# Tuning a minibinder against a bacterial GrpB family protein

The target is a bacterial GrpB family protein: MSEISASDSSDDNPPVRIEPYDDRWPELFAEEAALISRTIGPWITGGIHHVGSTAVPGLAAKPVIDIMVGVADLESSRPCIERLKPLAYCYWPYRAEVMHWFCKPRPSNRTHHLHLVPTGSPRYLDVLAFRDHLRARPDARADYEALKRDLAARHPNDREAYTEGKTDLIGQLTEAARADGRGPVRRRD

The starting design is a 64-residue minibinder: MSEAELIKIIIMLADDYFNNNGGDEDDEESITERARNFLYFLIDFFDDDDEIVDLLYRMLRSLQ

The two are predicted to dock like this:
């Protein structure tokens, strides 16, 4: 998961909504996690996790709270889709082969993303490893933020360089997180 | 994802975007401007998916 908005050209784009880290983000997660737990508790097998950039203290981010829930599998957890509607979670079949994904209250004005991911799957492990790496390594966190700033300051028309730079850094951080002894990814989708 | 799945998601996102973000009462916004703004919304929405974002920027450049 990444909270990084695509870089905007200064001429044609609305401003990027990256904000300084907000100490309230963990509290907003905890409040929402409690609602989710009460609503889909029977399907939770791998916990409810604050993920994404707002889960990393000190990291500037778009203020969207990313939440990952570990479930047994995608088929058995499909009933969650209807159960989550009263909380204003809108299901979207984005990467539906690896997760059930939701925006709240809607994609065009979202405050939360919710990801139901099979516990122990490659995505589940990678998302947690990436978060944990950034939490543990101030230097990795600083490199990530500096890259975002550097790319945003470049020529607006050089978007391919931005995309390549972001992909390279994320790959490097993911490999470093795996090398911290978390073990191999169990399955690739 | 397949191209067909992506198209379906984009259509669903268009319904959300154009029904909930107002501005359609303003006759001054051209179809090209509406398409450009929608593409920027999609880029923000898919910001973690480098392949999709790259495709969206190519579309944006094609709109002129």
């Amino acid at each position: 998961m990444s909270e990084i908005s695509a870089s905007d050209s200064s001429d044609d784009n609305p401003p990027v909504r990256i904000e300084p880290y907000d100490d309230r983000w963990p509290e907003l997660f905890a409040e929402e996690a409690a609602l989710i737990s009460r609503t889909i508790g029977p399907w939770i097998t791998g916990g409810i996790h604050h993920v994404g950039s707002t889960a990393v203290p000190g990291l500037a981010a778009k203020p969207v709270i990313d939440i990952m829930v570990g479930v047994a599998d995608l088929e058995s957890s499909r009933p969650c889709i209807e159960r989550l509607k009263p909380l204003a979670y809108c299901y979207w079949p984005y990467r539906a082969e690896v997760m059930h994904w939701f925006c709240k209250p809607r994609p065009s004005n979202r405050t939360h993303h919710l990801h139901l991911v099979p516990t122990g799957s490659p995505r589940y492990l990678d998302v947690l490893a990436f978060r944990d790496h950034l939490r543990a390594r101030p230097d990795a966190r600083a490199d990530y933020e500096a890259l975002k700033r550097d790319l945003a300051a470049r020529h607006p028309n050089d978007r391919e360089a931005y995309t390549e730079g972001k992909t390279d850094l994320i790959g490097q951080l993911t490999e470093a997180a795996r090398a911290d002894g978390r073990g191999p990814v169990r399955r690739r989708d | 994802m397949s191209e067909a799945e992506l198209i379906k998601i984009i259509i669903m996102l268009a319904d959300d975007y154009f029904n909930n973000n107002g501005g359609d009462e303003d006759d001054e916004e051209s179809i090209t401007e509406r398409a450009r703004n929608f593409l920027y919304f999609l880029i923000d929405f898919f910001d973690d998916d480098d392949e999709i974002v790259d495709l969206l920027y190519r579309m944006l450049r094609s709109l002129q």

The site centres on the target's Trp92, Pro93, Tyr94, Trp101 and Pro107, which meet the binder's first two helices. Nearby lie the target's positively charged Lys62 and Arg110, while its helical stretch from Arg159 to Thr167 faces binder helix 3.

All structures and outcomes here are computed predictions, not laboratory measurements. Each candidate is compared with the working design, the best one so far.

## 1. Tyr17Asn and Asp44Ser

If the binder carried Tyr17Asn and Asp44Ser, would it bind more strongly?

Result: No, predicted binding weakens.

Asp44 in binder helix 2 forms salt bridges with target Lys62 and Arg110, while Tyr17 in helix 1 grazes target Ser108. The candidate cannot be placed reliably. Losing the charge pairing is a plausible cause, though either change could contribute.

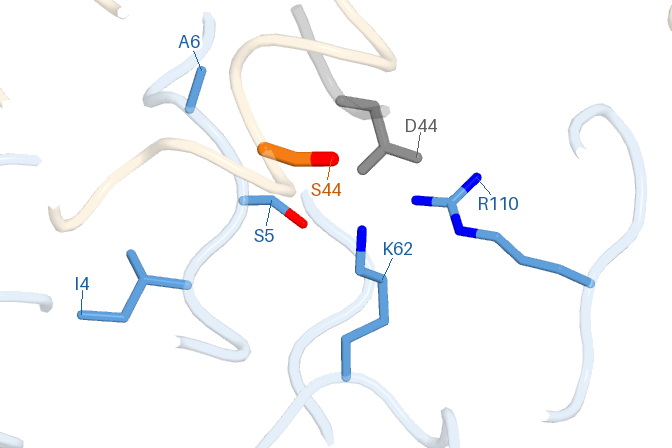
Asp44Ser overlaid on the earlier pose, with the old side chain gray, the new one orange and target residues, including Lys62 and Arg110, blue. In every panel, a dashed line is a polar contact in that particular model; the text goes by what most predictions agree on, which may be fewer bonds.

## 2. Met1Leu and Asp50Ala

Is the binder improved by Met1Leu and Asp50Ala?

Result: It appears not; modelled binding worsens.

The binder's N-terminal Met1 rests against target Tyr94, and Asp50 in helix 3 hydrogen-bonds to target Thr167. Alanine's side chain cannot make that bond, and leucine is less flexible than methionine, but without a dependable pose the cause stays open.

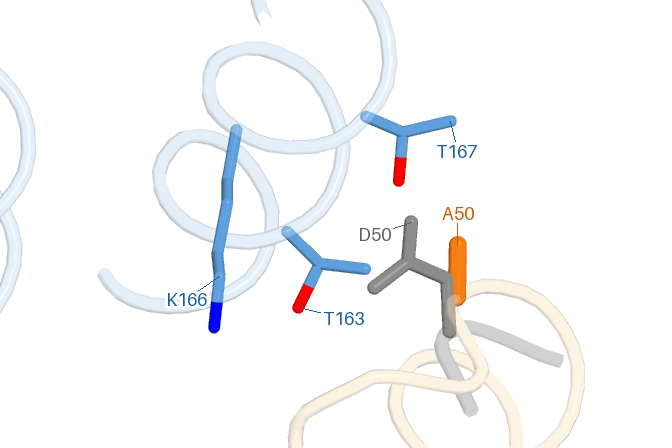
Asp50Ala with target Thr163, Lys166 and Thr167.

## 3. Tyr17Trp

What does Tyr17Trp do to affinity?

Result: Nothing meaningful; predicted affinity holds steady.

The larger ring settles against target Ser108, which tyrosine only brushes. A small polar serine probably offers little nonpolar surface to bury. The working design keeps Tyr17.

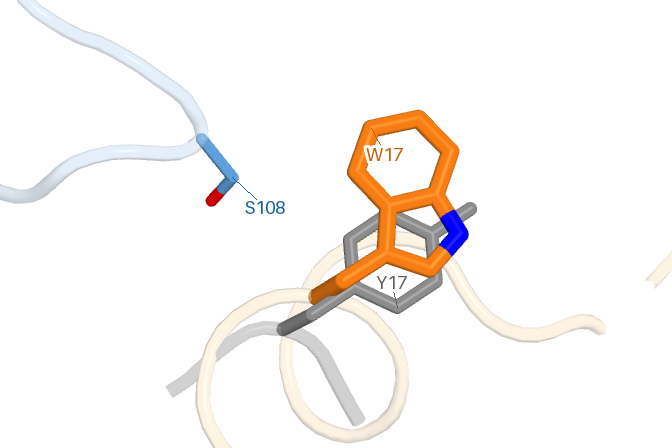
Tyr17Trp with target Ser108.

## 4. Asn20Asp and Ile43Trp

Would Asn20Asp and Ile43Trp strengthen binding?

Result: No, binding is predicted to weaken instead.

Asn20 in binder helix 1 lies against target Arg106, while Ile43 in helix 2 makes no lasting target contact. Aspartate beside arginine looks attractive, yet no trustworthy pose emerges. Tryptophan's bulk may be the problem, but the effects cannot be separated.

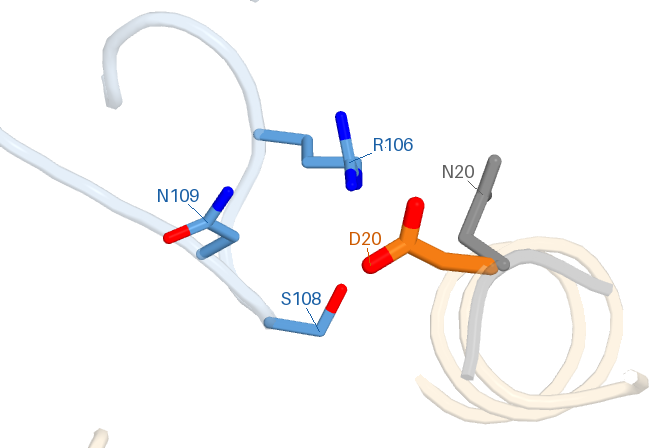
Asn20Asp overlaid on the earlier pose, with target Arg106, Ser108 and Asn109.

## 5. Ile9Leu

Does Ile9Leu improve the binder?

Result: It appears so, by a large predicted margin.

In binder helix 1, Ile9 contacts target Pro93 and Tyr94. Leucine keeps both and also reaches Trp92. Moving the branch one carbon outward likely fits this ring-rich surface better, and leucine also favors helices.

Binder Asp49 gains contact with target Tyr94, while binder Asp16 loses its contact with Arg106 and hydrogen bonds to Ser108. Leu9 enters the working design.

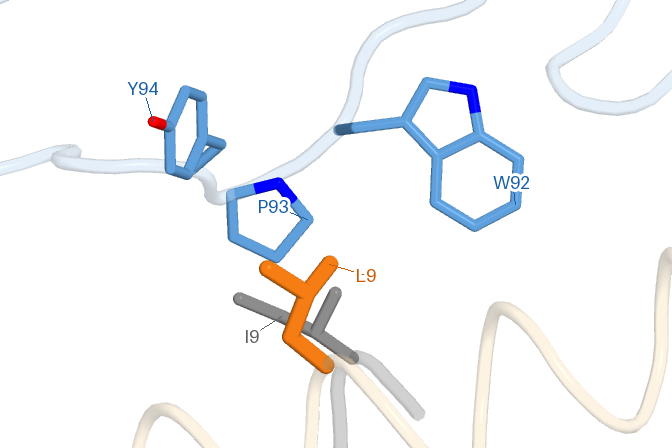
Ile9Leu with target Trp92, Pro93 and Tyr94.

## 6. Met1Trp

How does Met1Trp affect affinity?

Result: It lowers predicted affinity sharply.

Binder Met1 now touches target Tyr94 and Arg95. Tryptophan keeps Arg95 and adds a backbone hydrogen bond to target Glu97, but gives up Tyr94. Binder Tyr40 also loses its hydrogen bond to the backbone of target Asp12. A flexible chain may fit here better than a rigid ring.

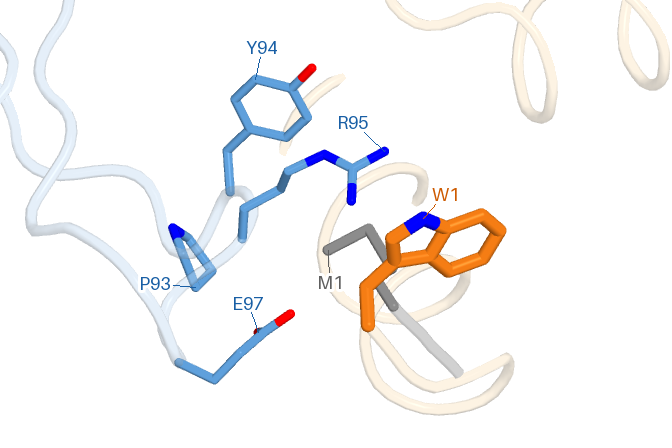
Met1Trp with target Tyr94, Arg95 and Glu97.

## 7. Tyr57Arg and Ser62Arg

With Tyr57Arg and Ser62Arg, would binding get stronger?

Result: No, it is expected to be far weaker.

Both sit in binder helix 3. Tyr57 leans on target Arg159 and hydrogen-bonds to it, while Ser62 has no regular target partner. Arginine at 57 could repel Arg159, although this paired change yields no reliable pose to support that idea.

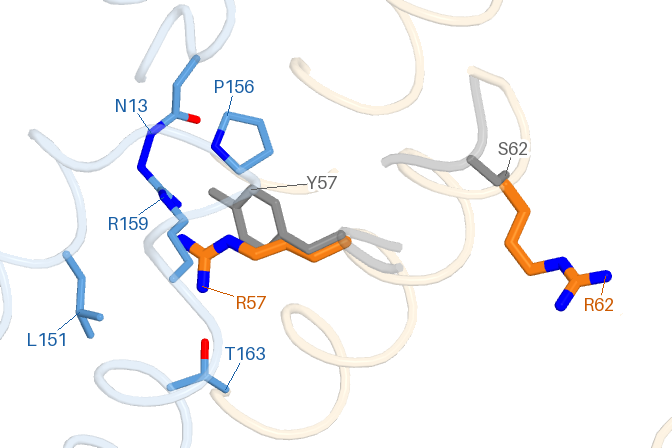
Tyr57Arg and Ser62Arg overlaid on the earlier pose, with target Pro156, Arg159 and Thr163.

## 8. Phe41Tyr and Tyr57His

Is the binder improved by Phe41Tyr and Tyr57His?

Result: It appears not; computed binding worsens.

Tyr41 in binder helix 2 retains phenylalanine's contacts with target Pro107 and Ser108. His57 touches target Arg159 and Glu160 but lacks tyrosine's hydrogen bond. Binder Tyr40 also loses its bond to target Asp12, and binder Phe45 its contact with Cys103. The missing bonds may matter, but neither change is tested alone.

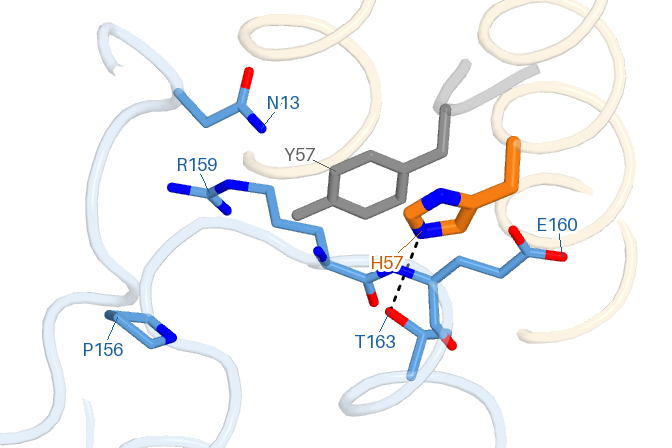
Tyr57His with target Arg159, Glu160 and Thr163.

## 9. Asp50Pro and Asp54Val

What do Asp50Pro and Asp54Val do to affinity?

Result: They raise predicted affinity.

Pro50 stays against target Thr167 without aspartate's hydrogen bond, and proline often suits the start of a helix, as here in binder helix 3. Position 54 trades a faint contact with target Thr163 for faint ones with Glu160 and Glu164, and binder Val53 now meets Thr163. Removing negative charge near those glutamates plausibly eases repulsion. Both changes carry forward.

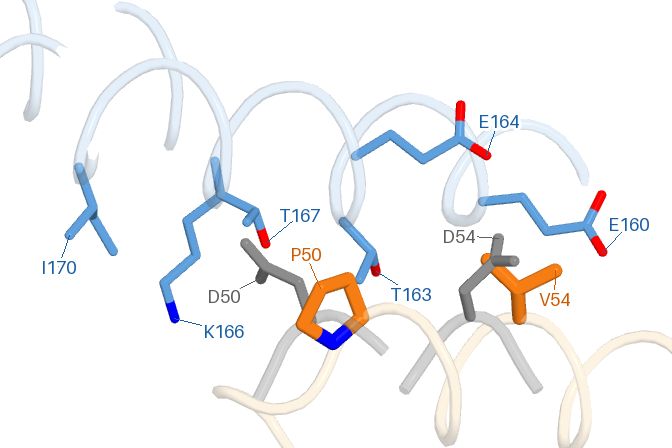
Asp50Pro and Asp54Val with target Glu160, Thr163, Glu164 and Thr167.

## 10. Met12Trp and Asp44Tyr

If the binder carried Met12Trp and Asp44Tyr, would it bind more tightly?

Result: No, modelled binding weakens greatly.

Met12 in binder helix 1 covers target Trp92 and Pro93, where tryptophan may be too bulky. Tyrosine at 44 lacks the charge that pairs with target Lys62 and Arg110. Either could explain why the candidate finds no convincing placement.

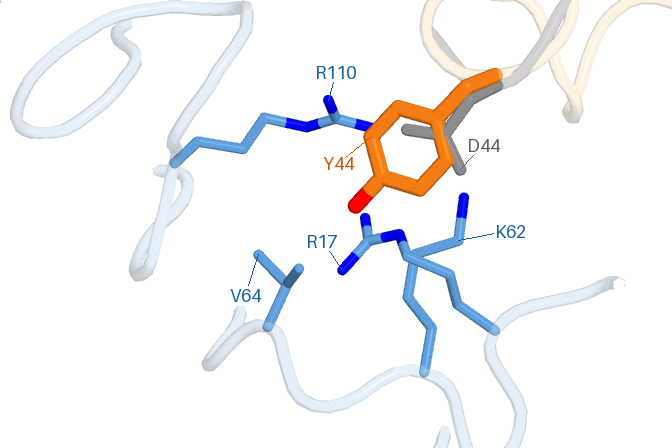
Asp44Tyr overlaid on the earlier pose, with target Arg17, Lys62 and Arg110.

## 11. Leu9Gly and Arg61Tyr

Do Leu9Gly and Arg61Tyr improve the binder?

Result: It appears not; predicted binding is much worse.

Glycine gives up leucine's hold on target Pro93 and Tyr94 and only skims Trp92. In binder helix 3, Arg61 forms a salt bridge with target Glu160, whereas tyrosine finds no stable partner. Both losses probably hurt, even though binder Asp16 regains its hydrogen bonds to target Ser108.

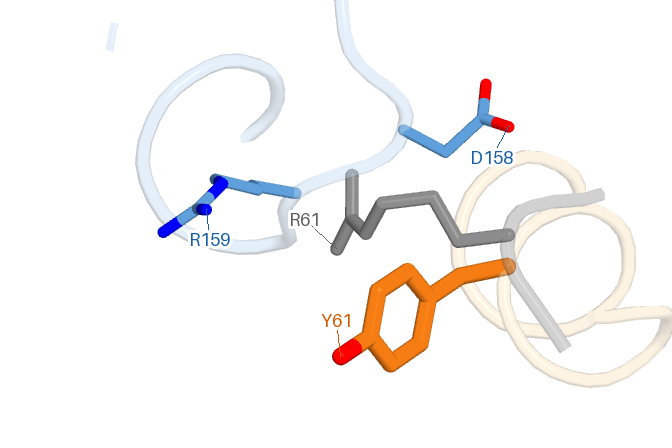
Arg61Tyr with target Asp158 and Arg159, the old binder overlaid on the new pose.

## 12. Tyr40Leu and Asp44Trp

What happens to affinity with Tyr40Leu and Asp44Trp?

Result: Computed affinity falls steeply.

In binder helix 2, Tyr40 sits against target Pro14, while leucine merely brushes Asp11 and Pro15. Trp44 spreads across target Pro15, Lys62, Ser108 and Arg110, but the salt bridges vanish and the binder shifts. Every candidate lacking Asp44 has fared worse, suggesting that its charge matters, though each carries a second change.

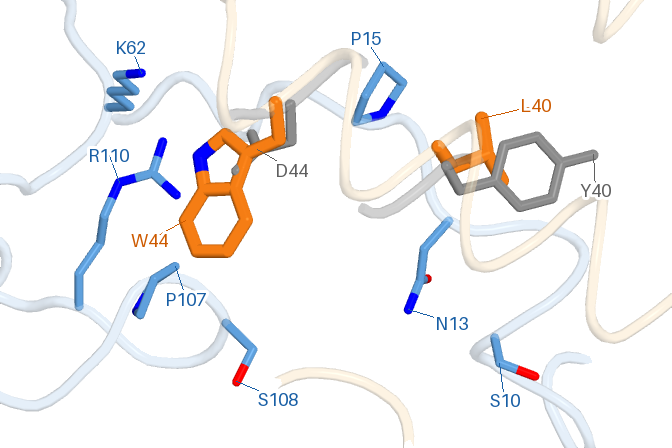
Asp44Trp and Tyr40Leu with target Pro15, Lys62, Ser108 and Arg110.

## 13. Arg34Lys and Phe45Leu

Would Arg34Lys and Phe45Leu make binding stronger?

Result: Yes, it is predicted to strengthen.

Both lie in binder helix 2, where position 34 has no consistent target contact before or after. Leu45 keeps phenylalanine's contacts with target Trp101 and Pro107 and adds Arg110. Binder Met1, Leu9 and Phe46 pick up target Arg95, Trp92 and Trp101, respectively. The smaller leucine may let the surfaces settle together, although Lys34 could contribute. Both join the working design.

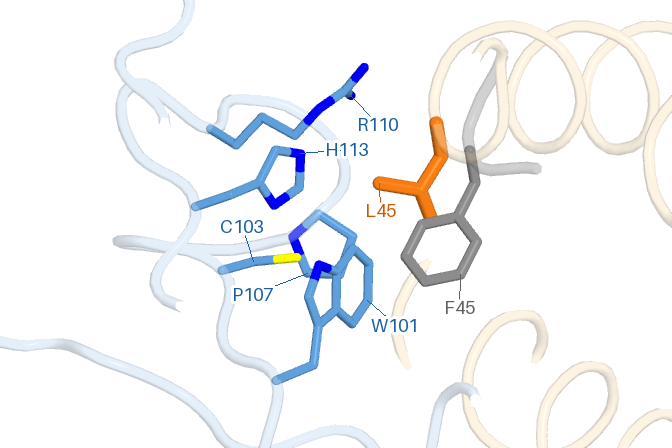
Phe45Leu with target Trp101, Pro107 and Arg110.

## 14. Phe46Arg

Is the binder improved by Phe46Arg?

Result: It appears not; modelled binding is far worse.

Phe46, at the end of binder helix 2, nestles against target Tyr94 and Trp101. With arginine, the binder's placement becomes uncertain, probably because a charge that prefers water replaces a ring suited to this aromatic patch.

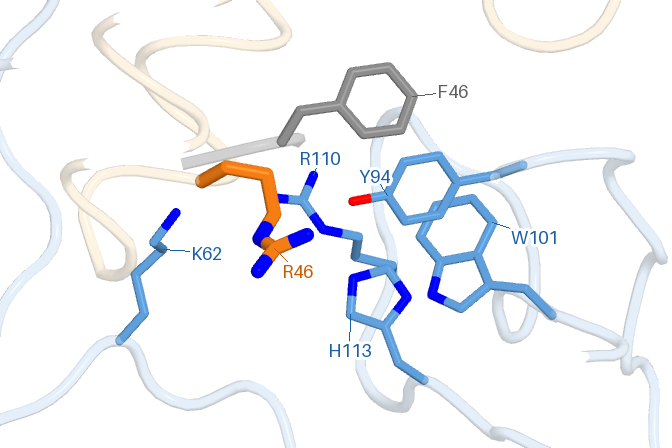
Phe46Arg overlaid on the earlier pose, with target Tyr94, Trp101 and Arg110.

## 15. Glu25Phe and Val54Ser

What do Glu25Phe and Val54Ser do to affinity?

Result: Nothing meaningful; predicted affinity stays about level.

Binder loop position 25 has no persistent target contact in either form. Val54 by now rests on target Thr163, which serine only grazes, so that contact seems dispensable. Neither change is kept.

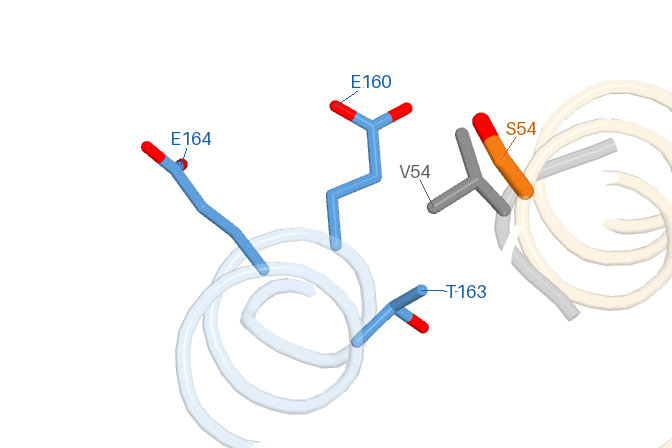
Val54Ser with target Glu160, Thr163 and Glu164.

## What this target wants

The best design is candidate 13, predicted to bind far better than the start: MSEAELIKLIIMLADDYFNNNGGDEDDEESITEKARNFLYFLIDLFDDDPEIVVLLYRMLRSLQ

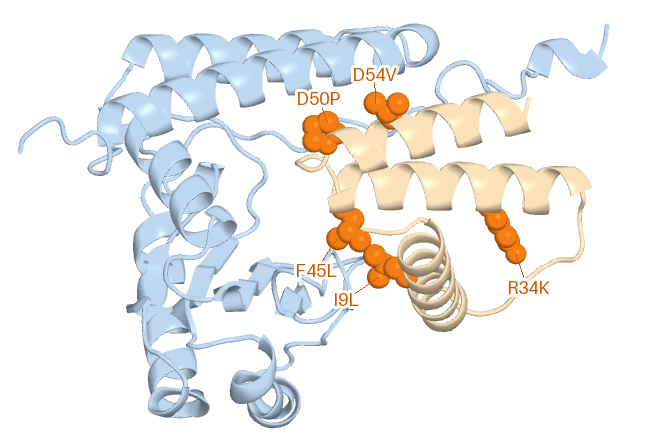
The final complex, with the target pale blue, the binder pale orange, and Ile9Leu, Arg34Lys, Phe45Leu, Asp50Pro and Asp54Val as orange spheres.

The predictions favor a well-fitted nonpolar core: binder Leu9, Met12 and Leu13 over target Trp92 and its neighbours, Leu45 against Trp101 and Pro107, and aromatic Phe46 and flexible Met1 at Tyr94.

Around it, they favor complementary charges, with binder Asp44 facing target Arg17, Lys62 and Arg110, and binder Arg58 and Arg61 facing Glu160. Tyrosines suit binder positions 40 and 57, beside target Pro14 and Arg159. Proline at 50 works alongside an uncharged residue at 54, either valine or serine.

In the binder, the predictions argue against arginine at 46 and tryptophan at 1. Less directly, since the evidence comes from paired changes, they also discourage stripping the side chain from 9, replacing Tyr57 or removing the negative charge at 44.